The site on indole-3-glycerol-phosphate synthase from Amycolatopsis cihanbeyliensis poses a mixed chemical problem. Aromatic and aliphatic side chains lie among charged groups, beside a proline-rich loop, so a binder has to cover nonpolar surface without stranding polar atoms away from water. The candidate is a 74-residue minibinder.

Target sequence: MSASARNRREQAFPLEKMRLLNHDAPPPRRLDLRGPARISATVTDQDAAAIYVVPSCPVDILDARVETEKPVICWEPAVSEYHVWEARVYGADAVLIGARCALFDELYELIENLGMKPIIEVRNERDALGAVAQRARLVHVQMSRYPAESLAPGTVTIARPGLPADVVLVPRPAP

Starting binder: MNVEAVVRAADEEGLTEPELPVYIAAAYNVLDYLISESGDEEELARLRSDKRRVLPVRRRFRRNRRRRERRRRR

Backbone model:
């Protein structure tokens, strides 16, 4: 989602209103990702443990939630507290954070406090070293050149087809 | 959150366009959860009815977004 569109949404529905709305919100759907498993961009994928959404706008999260009873993952790294609260309101059960995000500790704790699962985005070796800081239990590994064995033991890995991982990330089929 | 109030506001269009999707999403998720937890058929009937009433309002937002996207190309 674009930063200017996000800023306009936050101006129209500020963080404090978002927090109040979530005060009595129900818990997220339970998400237990253990290997082997699949997470899928296709809402009708019956074999998936969860559905992921790359949102163009926050309504895309709700749209997926309407179409499936499986857990829904907001597949966009959060960069602010507002992102996390907004994703939860629209029905996300899991949210991504970059391994070297400036607000990592704050966002990680917030995601867990809301009952969601944090997924840590690892793009390179520096990210992998950051993820080893024992908070990362569920990691998306993007590149084969930064091997999963650089992560702490017991970390569950998610990767696209063709990479070694505990959980396969299944994209939408090409048209 | 009062689901009936959210549906009424959507029908009356009393909430601003940026606010209404947030309240609809919150209402939908509350209803979805309550349905999953209920064992009472009368309660389930009411909750399912409320959930169906929220869905058409969501479709209105999707339709309006698509119209704005097409018009920006002009």
């Amino acid at each position: 989602m674009s930063a200017s569109a996000r800023n306009r949404r936050e101006q129209a529905f500020p963080l404090e209103k978002m927090r109040l709305l979530n005060h009595d919100a129900p818990p997220p759907r339970r998400l237990d990702l253990r290997g082997p498993a699949r997470i899928s961009a296709t809402v009708t994928d019956q074999d998936a443990a969860a559905i992921y959404v790359v949102p163009s706008c926050p309504v895309d999260i709700l749209d997926a939630r309407v179409e499936t009873e499986k857990p829904v993952i907001c597949w966009e790294p959060a960069v602010s507290e507002y992102h996390v609260w907004e994703a939860r309101v629209y029905g996300a059960d899991a949210v991504l954070i970059g391994a070297r995000c400036a607000l990592f500790d704050e966002l990680y704790e917030l995601i867990e406090n809301l009952g969601m699962k944090p997924i840590i985005e690892v793009r390179n070796e520096r990210d992998a070293l950051g993820a080893v800081a024992q908070r990362a239990r569920l990691v998306h590994v993007q590149m084969s050149r930064y091997p999963a064995e650089s992560l702490a033991p017991g970390t569950v890995t998610i990767a696209r087809p063709g990479l070694p991982a505990d959980v396969v990330l299944v994209p939408r089929p090409a048209p | 959150m009062n689901v009936e109030a959210v549906v009424r506001a959507a029908d009356e269009e009393g909430l601003t366009e940026p606010e209404l999707p947030v309240y609809i999403a919150a209402a939908y998720n509350v209803l979805d959860y309550l349905i999953s937890e209920s064992g009472d058929e009368e309660e389930l009937a009411r909750l399912r009815s409320d959930k169906r009433r929220v869905l058409p309002v969501r479709r209105r937002f999707r339709r309006n977004r698509r119209r704005r996207e097409r018009r920006r190309r002009r």

The binder's second helix runs across target F13, Y90 and L62 toward the loop at P26, while its third helix meets target D63 and V66. All structures and outcomes here come from computation, with nothing measured at the bench.

## Mutant 1: position 62

R62->K leaves predicted binding about where it was. The lysine keeps the salt bridge to target D63 and also rests against V59, suggesting that either positive side chain can serve. The starting design remains the reference.

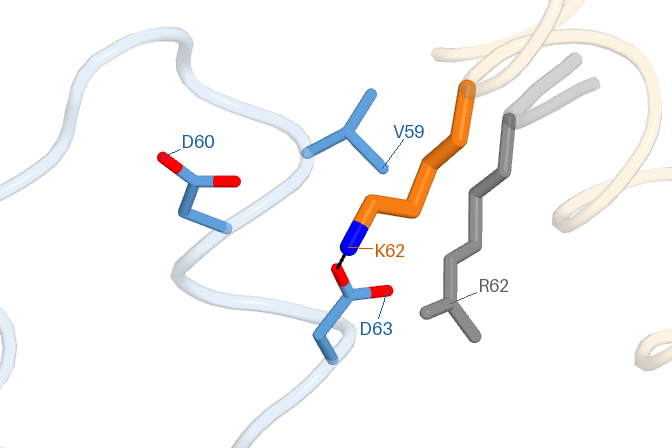
Binder R62->K, with the old side chain in gray, the new one in orange, and target V59, D60 and D63 in blue. Only one of the repeated predictions is pictured each time, with dashes for its possible hydrogen bonds; the discussion ignores those that don't recur across predictions.

## Mutant 2: positions 19 and 22

With E19->L/V22->I, the modelled interaction gets weaker. Leucine still touches target F13 but cannot replace the glutamate's salt bridge to K17, and isoleucine keeps target F13 and Y90 while losing M18. Either loss could be responsible, and neither change is kept.

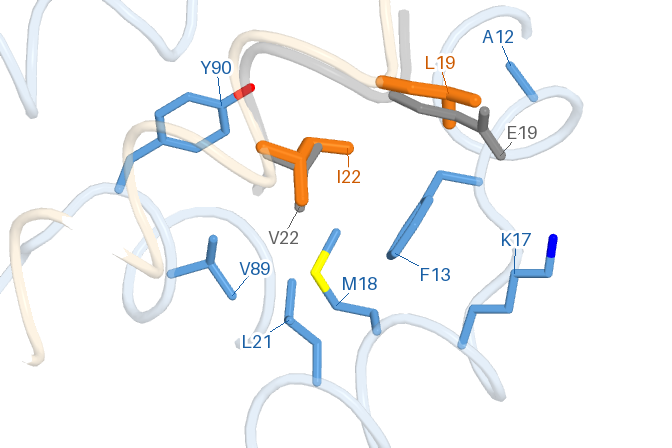
Binder E19->L/V22->I near target F13, K17, M18 and Y90.

## Mutant 3: positions 18 and 30

P18->Y/V30->M comes out ahead in the prediction. Where proline touched only target A12, tyrosine also reaches R8 and R9. Methionine adds target A25 to the existing contact with P26, although binder R58 loses touch with target L62. Wider coverage by the larger side chains probably helps, but the credit cannot be divided. Both changes enter the reference.

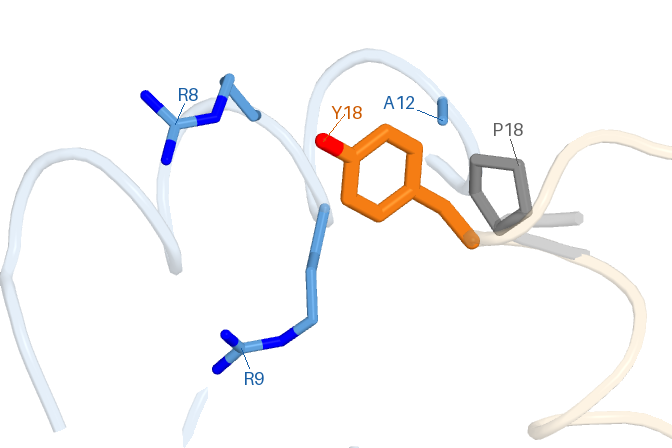
Binder P18->Y beside target R8, R9 and A12.

## Mutant 4: positions 22 and 58

V22->F/R58->N is predicted to bind more weakly and is dropped. Phenylalanine extends the valine's contacts to target E86 and V89, but binder A25 comes away from target L62. The short, neutral asparagine only grazes the target, giving up the salt bridge to D63. Crowding by the ring, the lost charge pair, or both may be the cause.

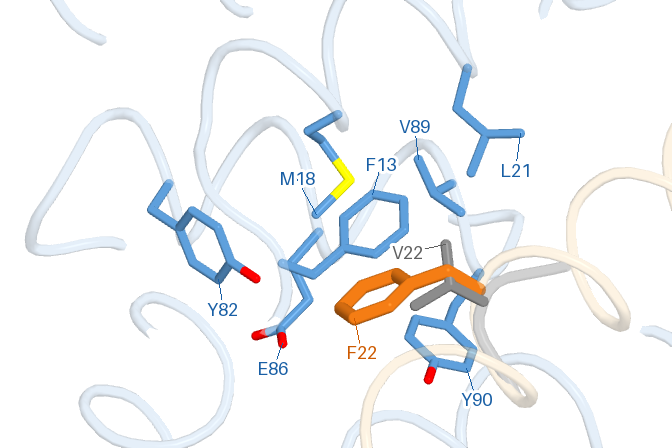
Binder V22->F among target F13, M18, E86, V89 and Y90.

## Mutant 5: position 29

N29->H falls behind the reference in the prediction. Histidine retains the hydrogen bond to the backbone of target V89 and lies against R65, Y90 and G91, but the asparagine's hydrogen bond to R65 is gone. Binder D32 also loses its salt bridge to that arginine, and binder M30 leaves the target loop. The ring seems to disturb a polar network that the smaller amide fits, and asparagine stays.

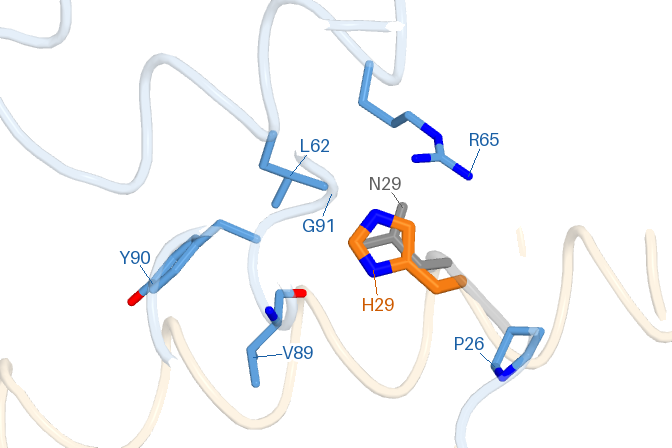
Binder N29->H with target R65, V89, Y90 and G91.

## Mutant 6: positions 22 and 62

V22->F/R62->Q weakens the modelled interaction and is set aside. The phenylalanine again adds target E86 and V89, while glutamine reduces the salt bridge with target D63 to a hydrogen bond. Both mutants carrying this ring also remove a charged partner of D63, so its own effect remains uncertain.

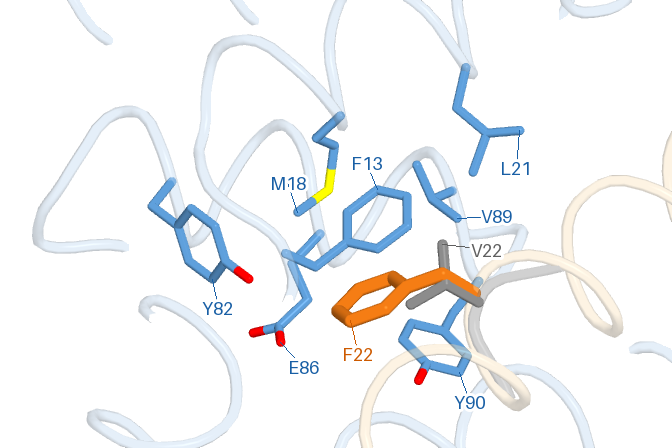
Binder V22->F with target F13, M18, Y82, E86 and Y90.

## Mutant 7: positions 33 and 62

Predicted binding is far weaker for Y33->V/R62->I, and the reference stands. Valine touches target P26 but, unlike tyrosine, misses P27, and binder M30 loses target A25. Isoleucine cannot pair with target D63 and finds no lasting contact in exchange. Two separate parts of the interface suffer, and this mutant alone cannot say which matters more.

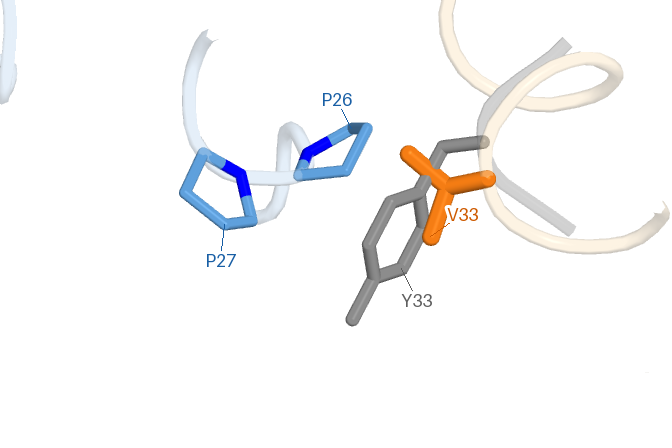
Binder Y33->V next to target P26 and P27.

## Mutant 8: position 21

P21->S is predicted to bind more tightly and becomes the reference. Proline simply lay against target Y90, whereas serine hydrogen-bonds to it. Binder Y18 also resettles, trading target A12 for F13 and forming hydrogen bonds to Y82 and E86. The gain belongs to this one change, though it may arise from the new hydroxyl, from freeing the helix of a proline's constraint, or from both.

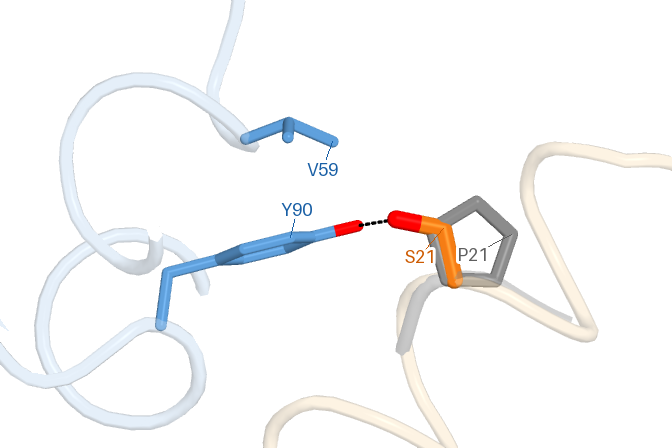
Binder P21->S with target V59 and Y90.

## Mutant 9: positions 22 and 56

With V22->T/P56->R, the modelled interaction gets stronger. Threonine has nearly the shape of valine, and it preserves the contacts with target F13, M18 and Y90, including a backbone hydrogen bond to Y90. Its hydroxyl adds a side-chain hydrogen bond to that same tyrosine. Elsewhere, binder Y28, R58 and F61 gain target R65, V66 and V59 respectively, while binder E19 loses target A12.

Position 56 has no persistent target contact before or after, but removing a proline could alter how the third helix sits. Threonine therefore cannot take sole credit, and both changes are carried forward.

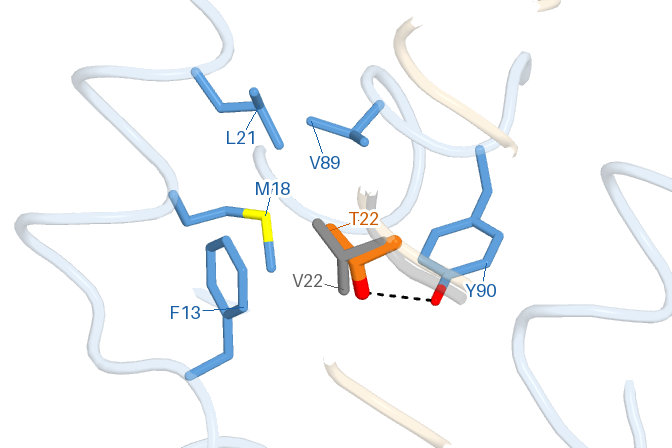
Binder V22->T among target F13, M18 and Y90.

## Mutant 10: positions 22 and 25

T22->V/A25->M comes out far behind in the prediction and is discarded. Methionine reaches beyond the alanine's partners, target L62 and Y90, to P58 and V59, and the binder's N-terminal region picks up target L20 and L21. However, the side-chain hydrogen bonds from binder positions 21 and 22 to target Y90 disappear, and binder Y28 loses target R65. Beyond the missing hydroxyl, bulk at position 25 may shift the helix out of place.

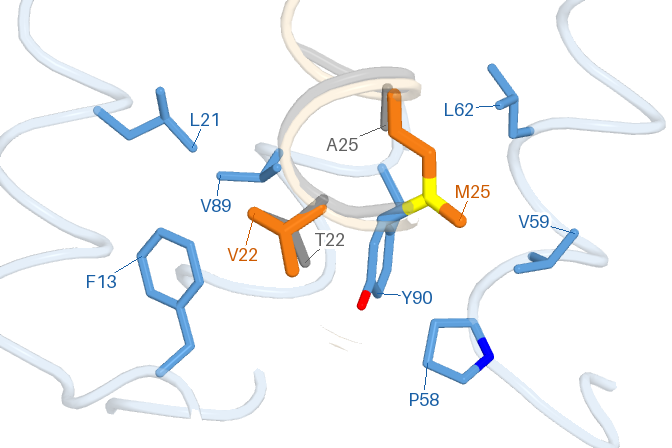
Binder T22->V/A25->M with target F13, P58, V59, L62 and Y90.

## Mutant 11: positions 38 and 62

S38->T/R62->K makes no appreciable difference to the prediction, so the reference is unchanged. Position 38 lies in a binder loop where neither residue steadily engages the target. Lysine once more maintains the salt bridge to target D63, consistent with charge mattering more than exact shape.

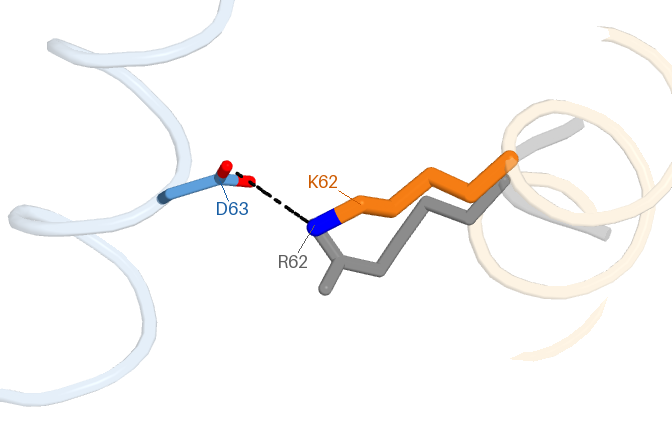
Binder R62->K opposite target D63.

## Mutant 12: positions 28 and 30

Y28->R/M30->Q is predicted to bind much more weakly and is not kept. Arginine retains the tyrosine's contacts with target L62 and V66 but not R65, and glutamine merely brushes the loop where methionine met target A25 and P26. Binder D32 loses its salt bridge to target R29, and binder R58 lets go of target D63 and V66. A positive charge near target R65 and a polar amide beside nonpolar loop residues are both plausible costs.

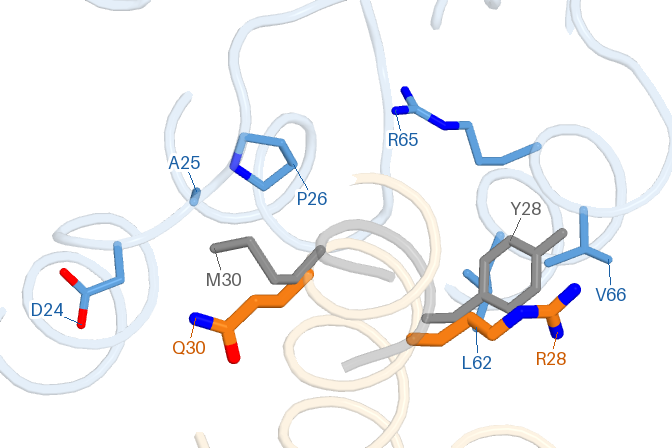
Binder Y28->R/M30->Q with target A25, P26, L62, R65 and V66.

## Mutant 13: position 25

A25->L sharply weakens the modelled interaction, and alanine stays. Its methyl group sits against target L62 and Y90, whereas the leucine mutant cannot be placed reliably on the target. There are thus no new contacts to interpret, though lack of room is a reasonable inference.

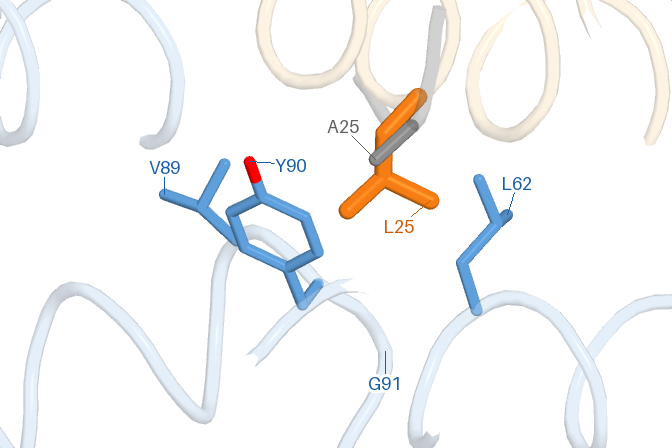
Binder A25->L with target L62, V89, Y90 and G91.

## Mutant 14: positions 18 and 58

Y18->P/R58->Y comes out about level in the prediction. Proline touches target R9 and A12 but forfeits the tyrosine's hydrogen bonds to Y82 and E86 and its contacts with F13 and Y90. At binder position 58, tyrosine swaps the salt bridge with target D63 for a hydrogen bond, keeps V66 and adds L62. A gain may offset a loss, or both effects may be small. The reference holds.

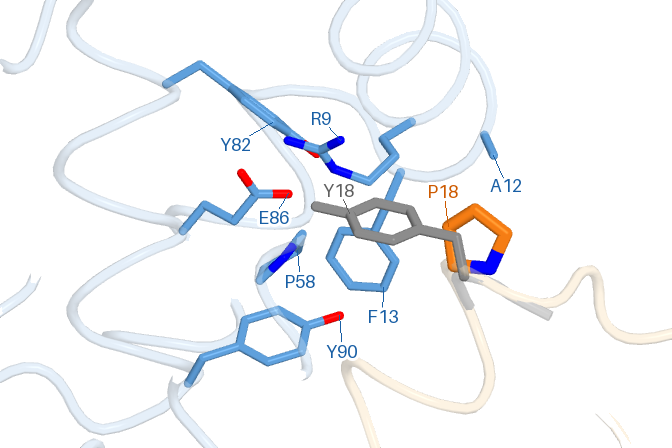
Binder Y18->P near target R9, A12, F13, Y82 and E86.

## Mutant 15: position 33

Predicted binding is essentially unchanged by Y33->W, which is not adopted. Tryptophan covers target P26 and P27 just as tyrosine does, so the larger ring finds no new partner. Binder D32 ends up near the like-charged target E69 without an evident net penalty.

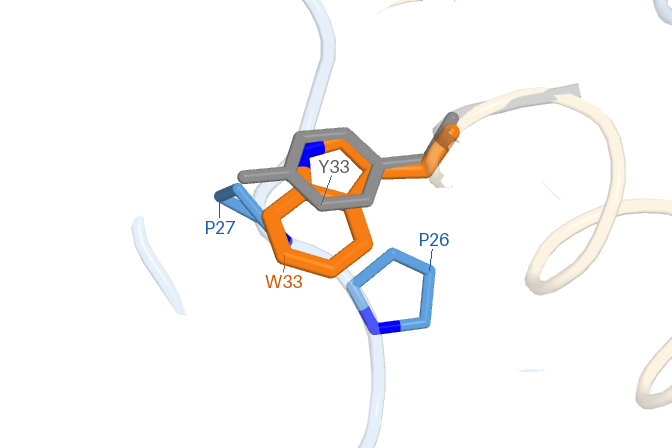
Binder Y33->W beside target P26 and P27.

## Mutant 16: position 25

A25->Y lands far behind the reference in the prediction and is dropped. Tyrosine adds target R65, V89 and G91 to the alanine's contacts and hydrogen-bonds to the backbone of Y90. Meanwhile, binder Y28 loses target R65 and binder F61 loses target V59. Taken with the methionine and leucine mutants, this suggests that a large side chain here spoils the surrounding fit, whatever it gains locally.

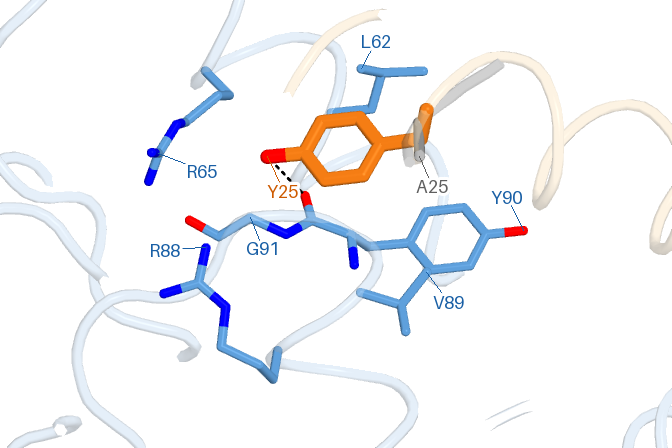
Binder A25->Y among target L62, R65, V89, Y90 and G91.

## Mutant 17: position 33

With Y33->A, the modelled interaction holds roughly steady, and the reference stays. Alanine keeps target P26 and loses P27. Binder M1 gains target L21, binder N29 adds a hydrogen bond to the backbone of target Y90, and binder D32 again approaches target E69. The ring appears dispensable, which points to R62->I as the likelier problem in mutant 7, although that mutant used valine and an earlier reference.

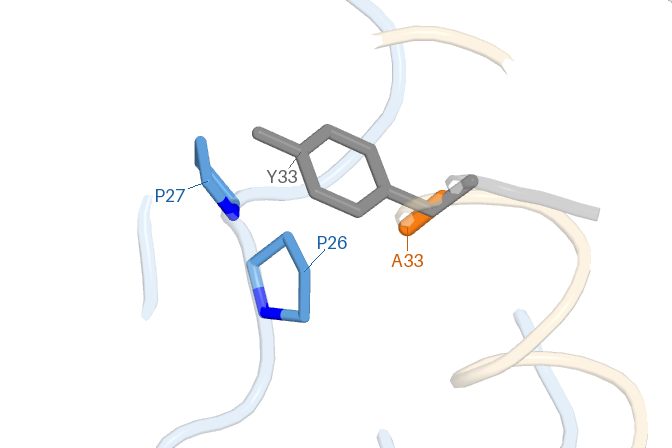
Binder Y33->A with target P26 and P27.

## The resulting design

The best design is mutant 9, which accumulates P18->Y/P21->S/V22->T/V30->M/P56->R. It is predicted to bind far more tightly than the start, and its interface is modelled with confidence.

Final binder: MNVEAVVRAADEEGLTEYELSTYIAAAYNMLDYLISESGDEEELARLRSDKRRVLRVRRRFRRNRRRRERRRRR

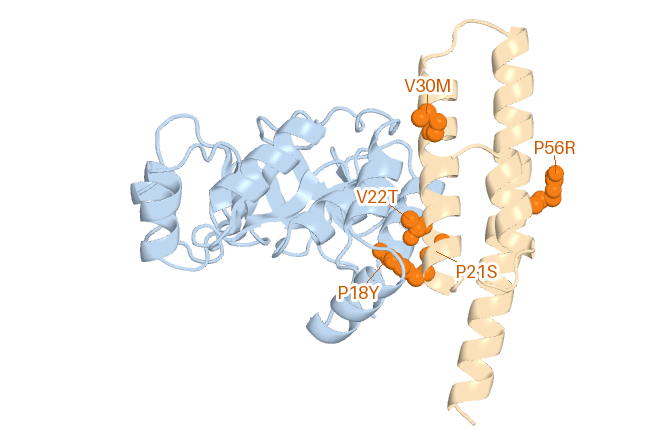
The final complex, with the target in pale blue, the binder in pale orange, and side chains that differ from the start as orange spheres.

## What the predictions favor

The predictions favor a helix seated closely against target Y90 and L62, with compact side chains at its center. Serine at binder position 21 and threonine at 22 hydrogen-bond to target Y90, though only the serine's benefit is isolated. Alanine is preferred at binder position 25, and asparagine at 29 links target R65 with the backbone of V89.

Larger residues surround this center. Binder Y28 covers target L62, R65 and V66, binder M30 meets the loop at target P26, and binder Y18 reaches target Y82 and E86, although each is varied only alongside another change. Charges pair up as well: binder E19 with target K17, binder D32 with target R29 and R65, and binder R58 and R62 with target D63. Binder position 62 accepts lysine, while 33 tolerates both tryptophan and alanine.

The clearest things to avoid in the binder are bulk at 25 and histidine at 29. Paired changes also argue for caution with larger hydrophobes at 22, neutral residues at 19 or 62, asparagine at 58, and arginine at 28 with glutamine at 30. Extra contact is favored only when it leaves the polar network around target Y90, R65 and D63 in place.